Redesigning a minibinder for an Alkalimonas response regulator

The target is a response regulator receiver domain-containing protein from Alkalimonas.

Target sequence: MTTARVLLLDDDSYMLNAYQRMLRAAPYPCHFEQSCSQARQFLAEHPTELLLIDYLMPEQNGLDFCKGQSAWAMATRCYLLSGMETTSEMQQAVTQGLIQGILTKPITKAELLAFLHQQLS

Starting binder sequence: GHRIDREVRRLMEEFLREIEDEDIRMLARAMLLRALREYPISVQKEFFERFVRLYREHLPEGALEALRRLMAIRERAAASGGESYLSALRRQ

Predicted starting complex, target first:
Amino acid sequence: MTTARVLLLDDDSYMLNAYQRMLRAAPYPCHFEQSCSQARQFLAEHPTELLLIDYLMPEQNGLDFCKGQSAWAMATRCYLLSGMETTSEMQQAVTQGLIQGILTKPITKAELLAFLHQQLS
Amino acid sequence: GHRIDREVRRLMEEFLREIEDEDIRMLARAMLLRALREYPISVQKEFFERFVRLYREHLPEGALEALRRLMAIRERAAASGGESYLSALRRQ
């Protein structure tokens, strides 16, 4: 089991390409998935320490994805990536421990790397 | 309505051409397409204003001007009963 395993979920291929480019020199493995079904499969098969998930996705928003997690995801810390102002629903999810926090988009390469270093060190 | 899409696309490409750093240009393209497709106009403004603040050193005046013109078109469409235009963007 690696302690630096990250899954980044975003249905937008342009956003995933941007994240992959930002993180290409990261000193820990980062996995990228474009669909909720593939992300669930990955999480079911691989212990994952950190999930970064886009909030606005067409079939299921990122908050609902995190709320729908079973015991398999209890060890996974979830953060929403959002370009919108934090809603009361998002705040309640943080307070309830369903997600660990919200990262505001746009996020810089430096901010993303610093955040991951803090969370995975 | 697709003429607005063409001019918005043209200004987007103009904005992107002014950004020399490839990583920042790629991020800007991804973010612009996502915001234009999925966010309400008020959120788009705030999003782009934050982007400009974070990346100011990489945005020559030509890029700033193209972005301002793009946002003005979006705001006009929203204000002039552009509910159909805004609704079409939200359906994505």
């Amino acid at each position: 089991m690696t302690t630096a395993r990250v899954l980044l979920l975003d249905d937008d291929s342009y956003m995933l390409n941007a994240y992959q480019r930002m993180l290409r020199a990261a000193p820990y493995p980062c996995h990228f998935e474009q669909s909720c079904s593939q992300a669930r499969q990955f999480l079911a098969e691989h212990p994952t320490e950190l999930l970064l998930i886009d909030y606005l996705m067409p079939e299921q928003n990122g908050l609902d994805f995190c709320k729908g997690q079973s015991a398999w995801a209890m060890a996974t810390r979830c953060y929403l990536l959002s370009g919108m102002e934090t809603t009361s629903e998002m705040q309640q999810a943080v307070t309830q421990g369903l997600i660990q926090g919200i990262l505001t988009k746009p996020i810089t390469k430096a901010e993303l790397l610093a955040f991951l270093h803090q969370q995975l060190s | 309505g697709h003429r607005i899409d063409r001019e918005v696309r043209r200004l987007m490409e103009e904005f992107l051409r002014e950004i020399e750093d490839e990583d920042i240009r790629m991020l800007a393209r991804a973010m612009l397409l996502r915001a234009l497709r999925e966010y309400p106009i008020s959120v788009q403004k705030e999003f782009f204003e934050r982007f400009v603040r974070l990346y100011r050193e990489h945005l020559p005046e030509g890029a700033l001007e193209a972005l301002r013109r793009l946002m003005a078109i979006r705001e006009r469409a929203a204000a002039s009963g552009g509910e159909s235009y805004l609704s079409a963007l939200r359906r994505q």

All structures and binding effects here are computed, and none has been tested experimentally.

The first variant is Asp23Gln, in the binder's second helix, where the aspartate forms salt bridges with the target's Arg21 and Arg24. It is predicted to bind more weakly than the starting design. No reliable binding pose emerges, perhaps because a neutral amide cannot balance two positive charges.

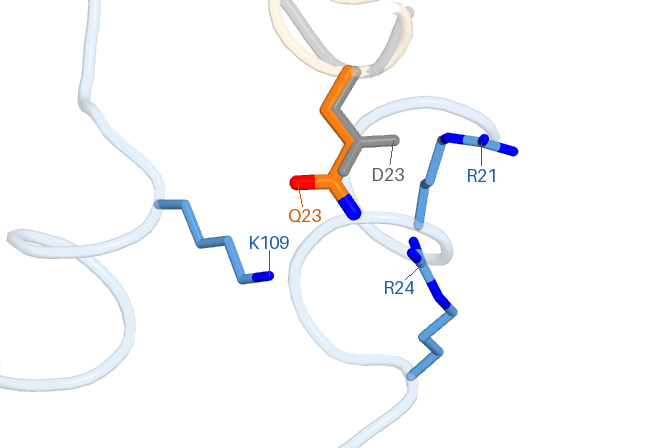
Asp23Gln overlaid on the earlier pose near target Arg21, Arg24 and Lys109, with the old side chain gray, the new one orange and target residues blue. Dashes in these pictures mark polar contacts in a single prediction; the text goes by what most predictions agree on, which may be fewer bonds.

Asp23Glu lengthens the same arginine-bridging side chain by one carbon. Predicted binding is reduced, again without a dependable pose. Since the charge is preserved, the site probably needs aspartate's shorter reach as well.

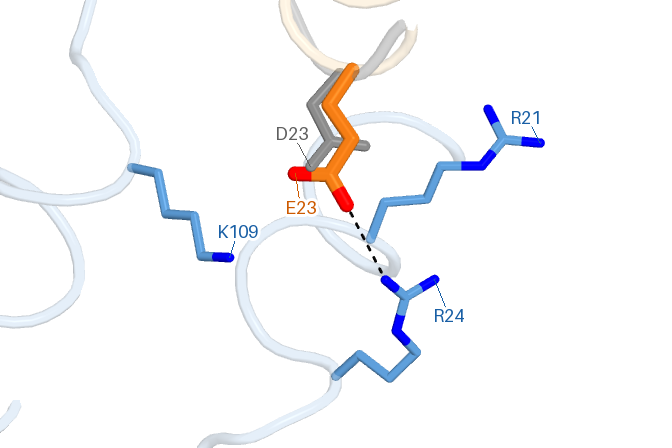
Asp23Glu beside target Arg21, Arg24 and Lys109.

In the binder's third helix, Phe51Arg replaces a ring that rests against the target's Pro106. This variant is predicted to bind more weakly, and its placement is uncertain. A flexible, charged side chain is likely a poor partner for the nonpolar proline ring.

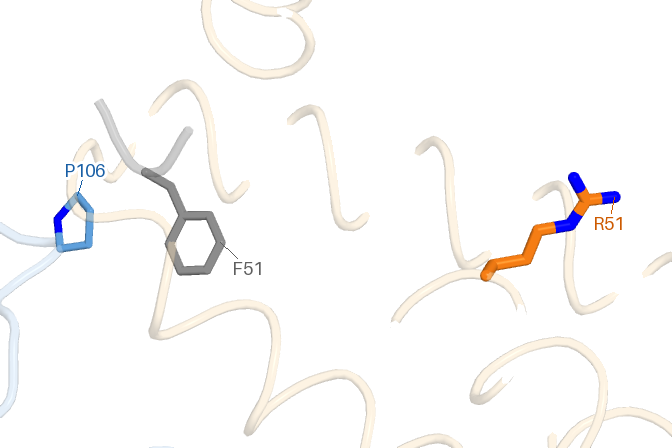
Phe51Arg overlaid on the earlier pose at target Pro106.

Leu27Tyr and Arg34Lys change the second helix together. Leu27 touches the target's Met22, while Arg34 pairs with Asp10, Asp11, Asp12 and Asp54 and hydrogen bonds to the Leu56 backbone. Predicted binding is greatly improved, and this becomes the running best. Tyr27 spans Ala18, Met22, Pro106 and Ile107 and hydrogen bonds to the Ile107 backbone. Lys34 gives up Asp12 and Leu56, keeps the other salt bridges and lies against Met15. The tyrosine's wider reach is a plausible cause, though the pairing leaves the credit unassigned.

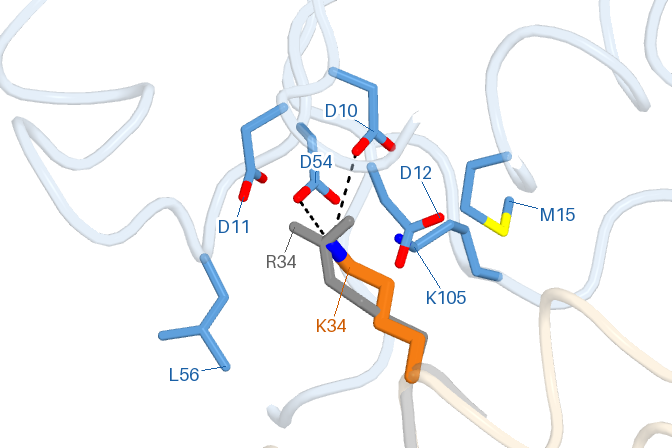
Arg34Lys among target Asp10, Asp11, Asp12, Met15, Asp54, Leu56 and Lys105.

Met26Gln puts a polar side chain where the binder's methionine leans on the target's Arg21. Predicted binding is essentially unchanged, so Met26 stays. Glutamine makes the same contact, and the binder's Glu22 also settles against Arg21, suggesting that methionine offers nothing special here.

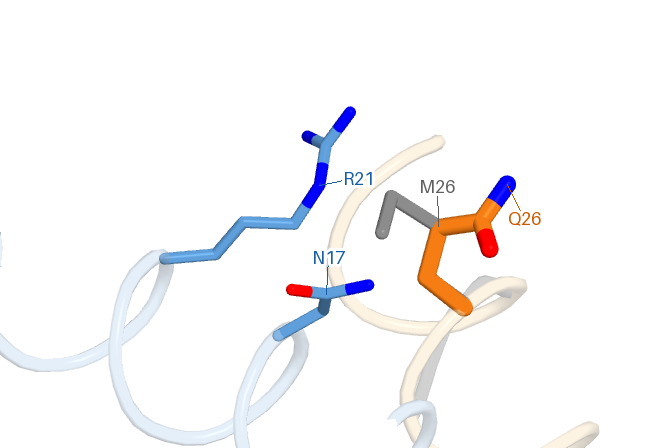
Met26Gln near target Asn17 and Arg21.

Tyr27Lys replaces the binder ring that links the target's Ala18 and Met22 to Pro106 and Ile107. The variant is predicted to bind far more weakly and has no well-defined pose. Lysine probably brings a charge into a largely nonpolar pocket while filling it poorly.

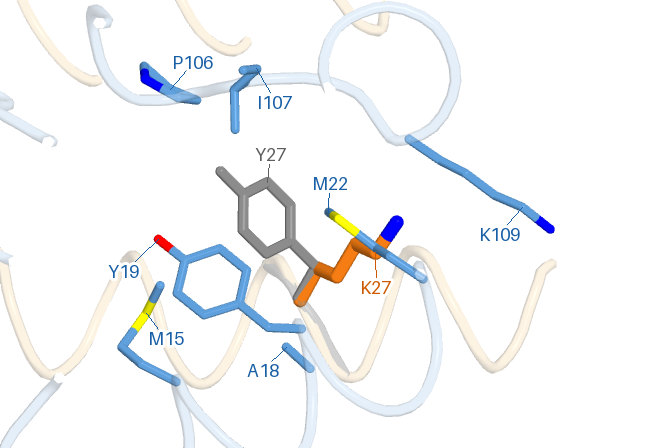
Tyr27Lys overlaid on the earlier pose amid target Met15, Ala18, Tyr19, Met22, Pro106, Ile107 and Lys109.

Met26Val gives the binder position beside the target's Arg21 a short, branched side chain. It is predicted to bind more tightly and becomes the running best. Valine touches Ala18 as well as Arg21. Elsewhere on the binder, Glu22 nestles against Arg21 and Tyr55 gains a hydrogen bond to the target's Ile107 backbone. A compact group may let the helix seat more snugly than methionine or glutamine does.

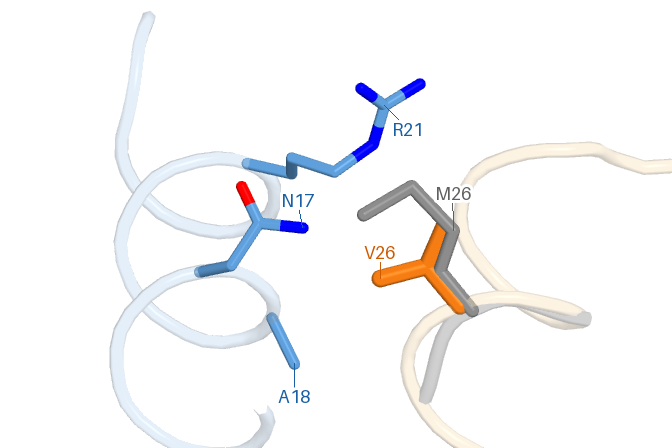
Met26Val near target Asn17, Ala18 and Arg21.

Further along the second helix, Met31Lys alters a residue lying against the target's Met15 and Lys105. Predicted binding is sharply reduced, with no trustworthy pose. The likely cost is trading nonpolar packing for a positive charge beside another lysine.

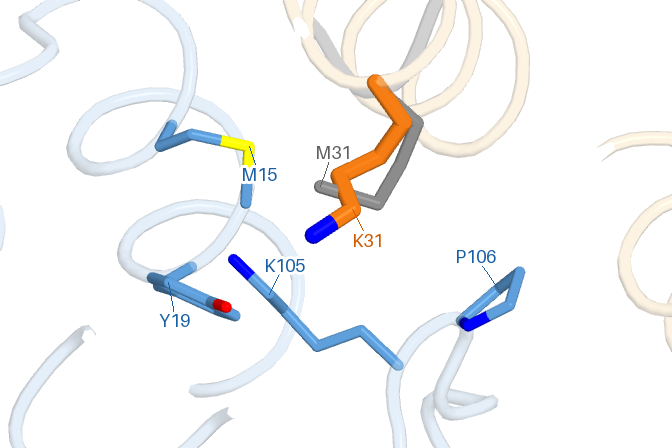
Met31Lys overlaid on the earlier pose near target Met15, Tyr19, Lys105 and Pro106.

The next variant combines Tyr39Arg and Phe51Ile. Tyr39, in a binder loop, covers the target's Leu56 and Gly83, and Phe51 meets Pro106. The pair is predicted to bind much more weakly. Arg39 keeps Leu56 but loses Gly83 and sits near the like-charged Lys105. Ile51 still reaches Pro106, while the binder's Tyr55 loses its hydrogen bond. Repulsion and the loss of either ring could all contribute.

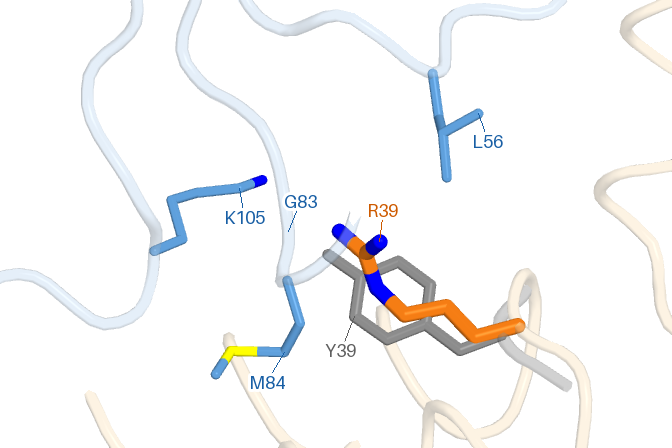
Tyr39Arg near target Leu56, Gly83, Met84 and Lys105.

Tyr27Leu restores the binder's original residue in place of the ring that reaches across to the target's Pro106 and Ile107. Predicted binding is reduced. Leucine holds only Ala18 and Met22. The binder's Met31 also leaves Lys105, its Tyr55 loses the bond to Ile107, and its Arg50 shifts a backbone hydrogen bond from Lys105 to Pro106. With Lys34 held constant, this supports a contribution from tyrosine itself, probably through its size and hydroxyl group.

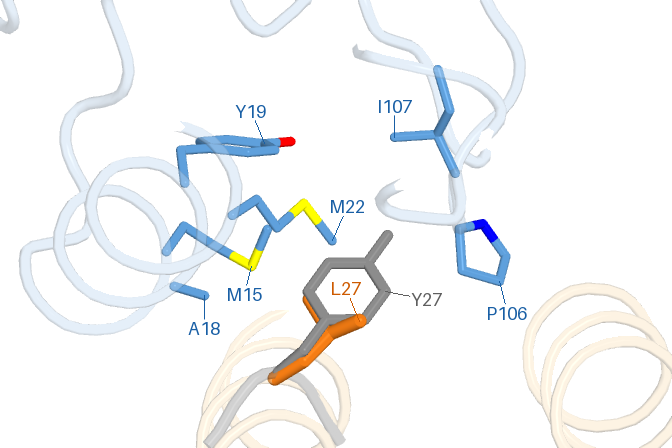
Tyr27Leu amid target Met15, Ala18, Tyr19, Met22, Pro106 and Ile107.

Glu38Asp shortens an acidic residue in the second helix that only grazes the target's Leu56. Predicted binding stays about level, and Glu38 is retained. Aspartate is just as peripheral, so length seems to matter little here.

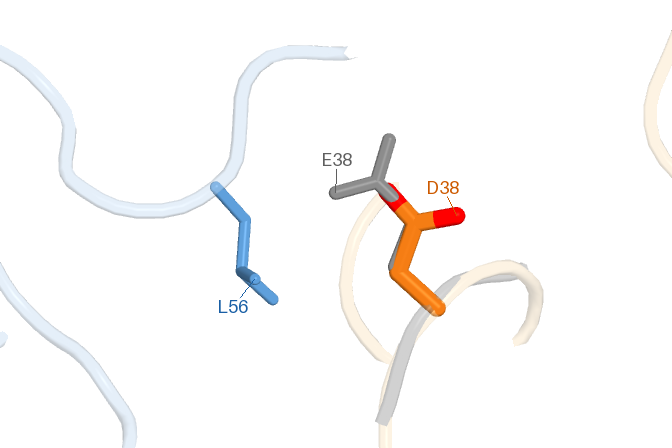
Glu38Asp beside target Leu56.

Tyr27Arg comes paired with Leu54Met. The binder's tyrosine occupies the pocket between the target's Met22 and Ile107, and its Leu54, in the third helix, contacts Pro106 and Thr108. The variant is predicted to bind far more weakly, and no convincing pose is found. Arginine may clash with the pocket's nonpolar character as lysine seems to, but the methionine's part is unknown.

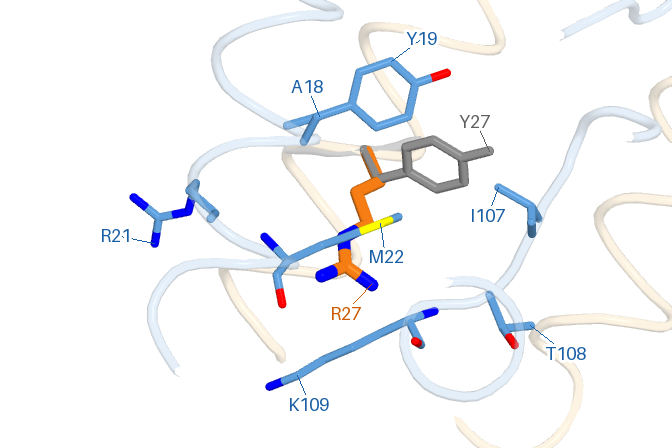
Tyr27Arg overlaid on the earlier pose near target Ala18, Tyr19, Arg21, Met22, Ile107, Thr108 and Lys109.

Phe47Thr removes a third-helix ring that touches the target's Gly83, Lys105 and Pro106. Predicted binding is improved, making this the running best. Threonine keeps only Pro106. The binder's Arg50 moves its hydrogen bond from the Lys105 backbone to that of Pro106, and its Tyr27 stops packing against Ile107 while still hydrogen bonding to it. These contacts do not explain the gain, though a smaller side chain might relieve crowding.

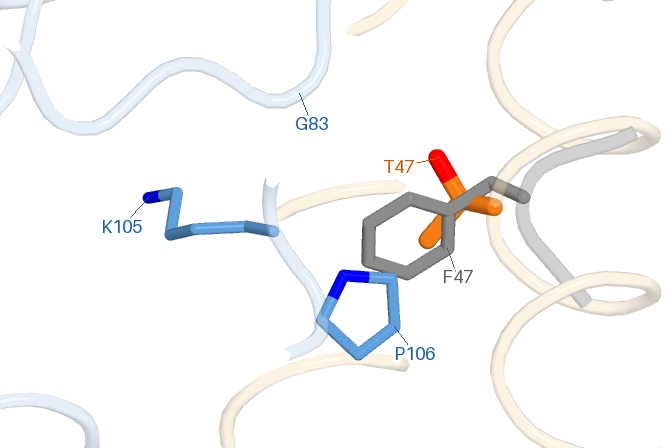
Phe47Thr near target Gly83, Lys105 and Pro106.

Asp23Arg reverses the charge of the binder residue that pairs with the target's Arg21 and Arg24. Predicted binding is greatly reduced, and the pose cannot be placed with confidence. Repulsion from both arginines is the natural explanation.

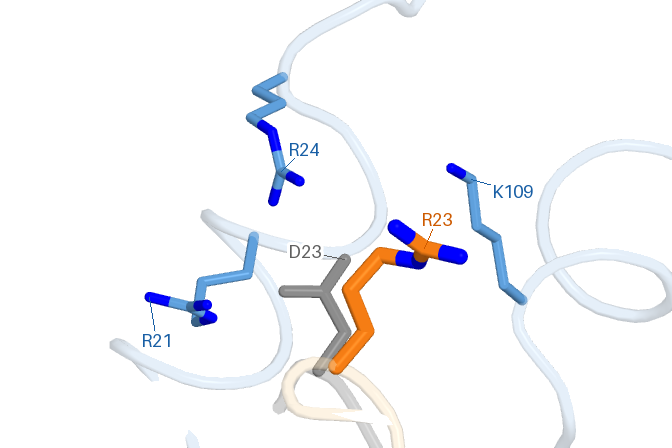
Asp23Arg overlaid on the earlier pose near target Arg21, Arg24 and Lys109.

His2Pro changes a loop residue at the binder's N-terminus that has no lasting contact with the target. Predicted binding is about the same, and the running best stands. Proline makes no steady contact either, which likely explains the indifference.

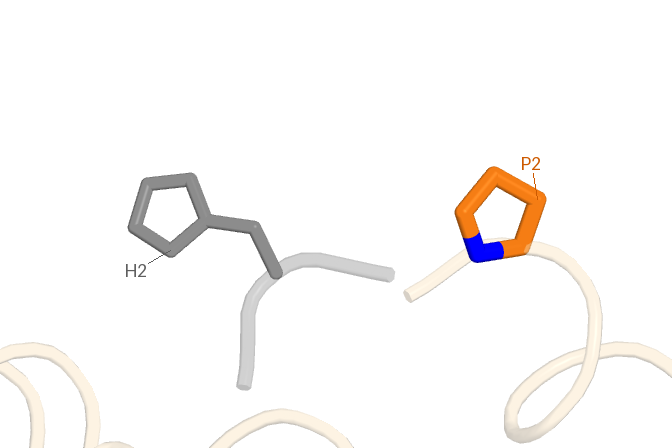
His2Pro with the old binder overlaid on the new pose and no target residue close enough to draw.

Tyr55Phe and Leu86Lys are made together. The binder's Tyr55 hydrogen bonds to the target's Ile107 backbone and rests on Thr108, while Leu86, in the fifth helix, touches Met84. Predicted binding is essentially unchanged, and neither substitution is kept. Phe55 retains Thr108 without the hydrogen bond, and Lys86 has no steady partner. Both lost contacts appear dispensable, unless the two changes offset each other.

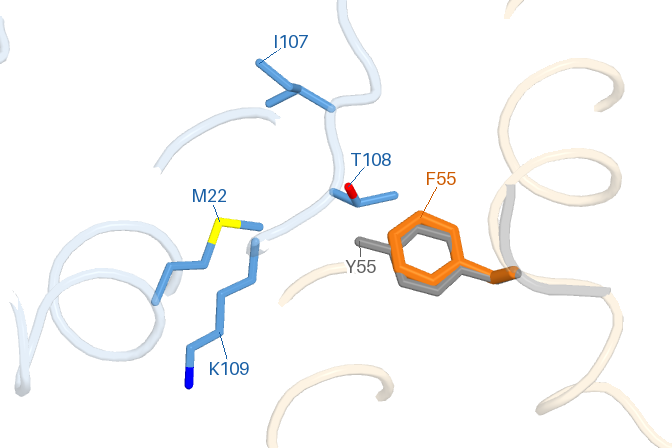
Tyr55Phe near target Met22, Ile107, Thr108 and Lys109.

Ala30Ser and Lys34Arg both fall in the second helix. Ala30 sits against the target's Tyr14 and Met15, and Lys34 pairs with Asp10, Asp11 and Asp54. Predicted binding holds steady, so the running best remains. Ser30 keeps both contacts and adds a hydrogen bond to the Tyr14 backbone. Arg34 keeps the salt bridges and trades Met15 for a hydrogen bond to the Leu56 backbone. The new bonds may only replace ones to water, and the acidic cluster seems to accept either positive residue.

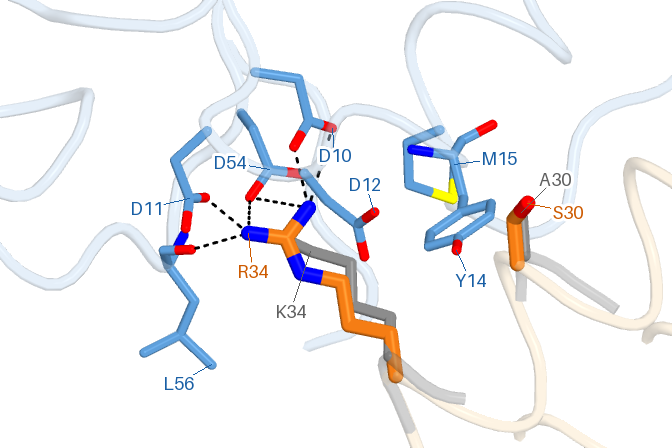
Lys34Arg and Ala30Ser near target Asp10, Asp11, Asp12, Tyr14, Met15, Asp54 and Leu56.

The best design overall carries Met26Val, Leu27Tyr, Arg34Lys and Phe47Thr. It has a confidently modeled interface and is predicted to bind far more tightly than the starting design.

Final binder sequence: GHRIDREVRRLMEEFLREIEDEDIRVYARAMLLKALREYPISVQKETFERFVRLYREHLPEGALEALRRLMAIRERAAASGGESYLSALRRQ

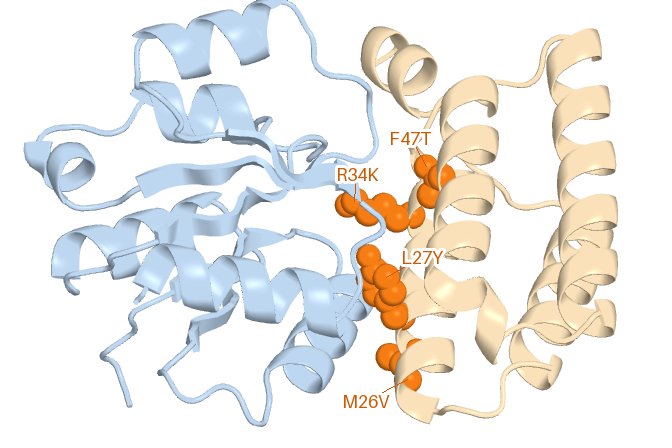
The final complex, with the target pale blue, the binder pale orange and side chains that differ from the start shown as orange spheres.

For this target, the predictions favor a nonpolar center flanked by matched charges. Binder position 23 wants aspartate facing the target's Arg21 and Arg24, and position 34 carries lysine, or possibly arginine, into the cluster of Asp10, Asp11 and Asp54. Between them, tyrosine at 27 spans the pocket from Ala18 and Met22 to Pro106 and Ile107, supported by the binder's Met31 and Phe51. Compact side chains do well in the models at the neighboring sites, valine at 26 and threonine at 47. The binder's Tyr39 is worth keeping over the target's Leu56 and Gly83, though it was only changed in a pair.

The predictions argue against a longer, neutral or positive side chain at binder position 23, shrinking Tyr27, and positive charges at 27, 31, 51 and possibly 39. Positions 2 and 38 look tolerant, and extra hydrogen bonds alone do not assure tighter predicted binding.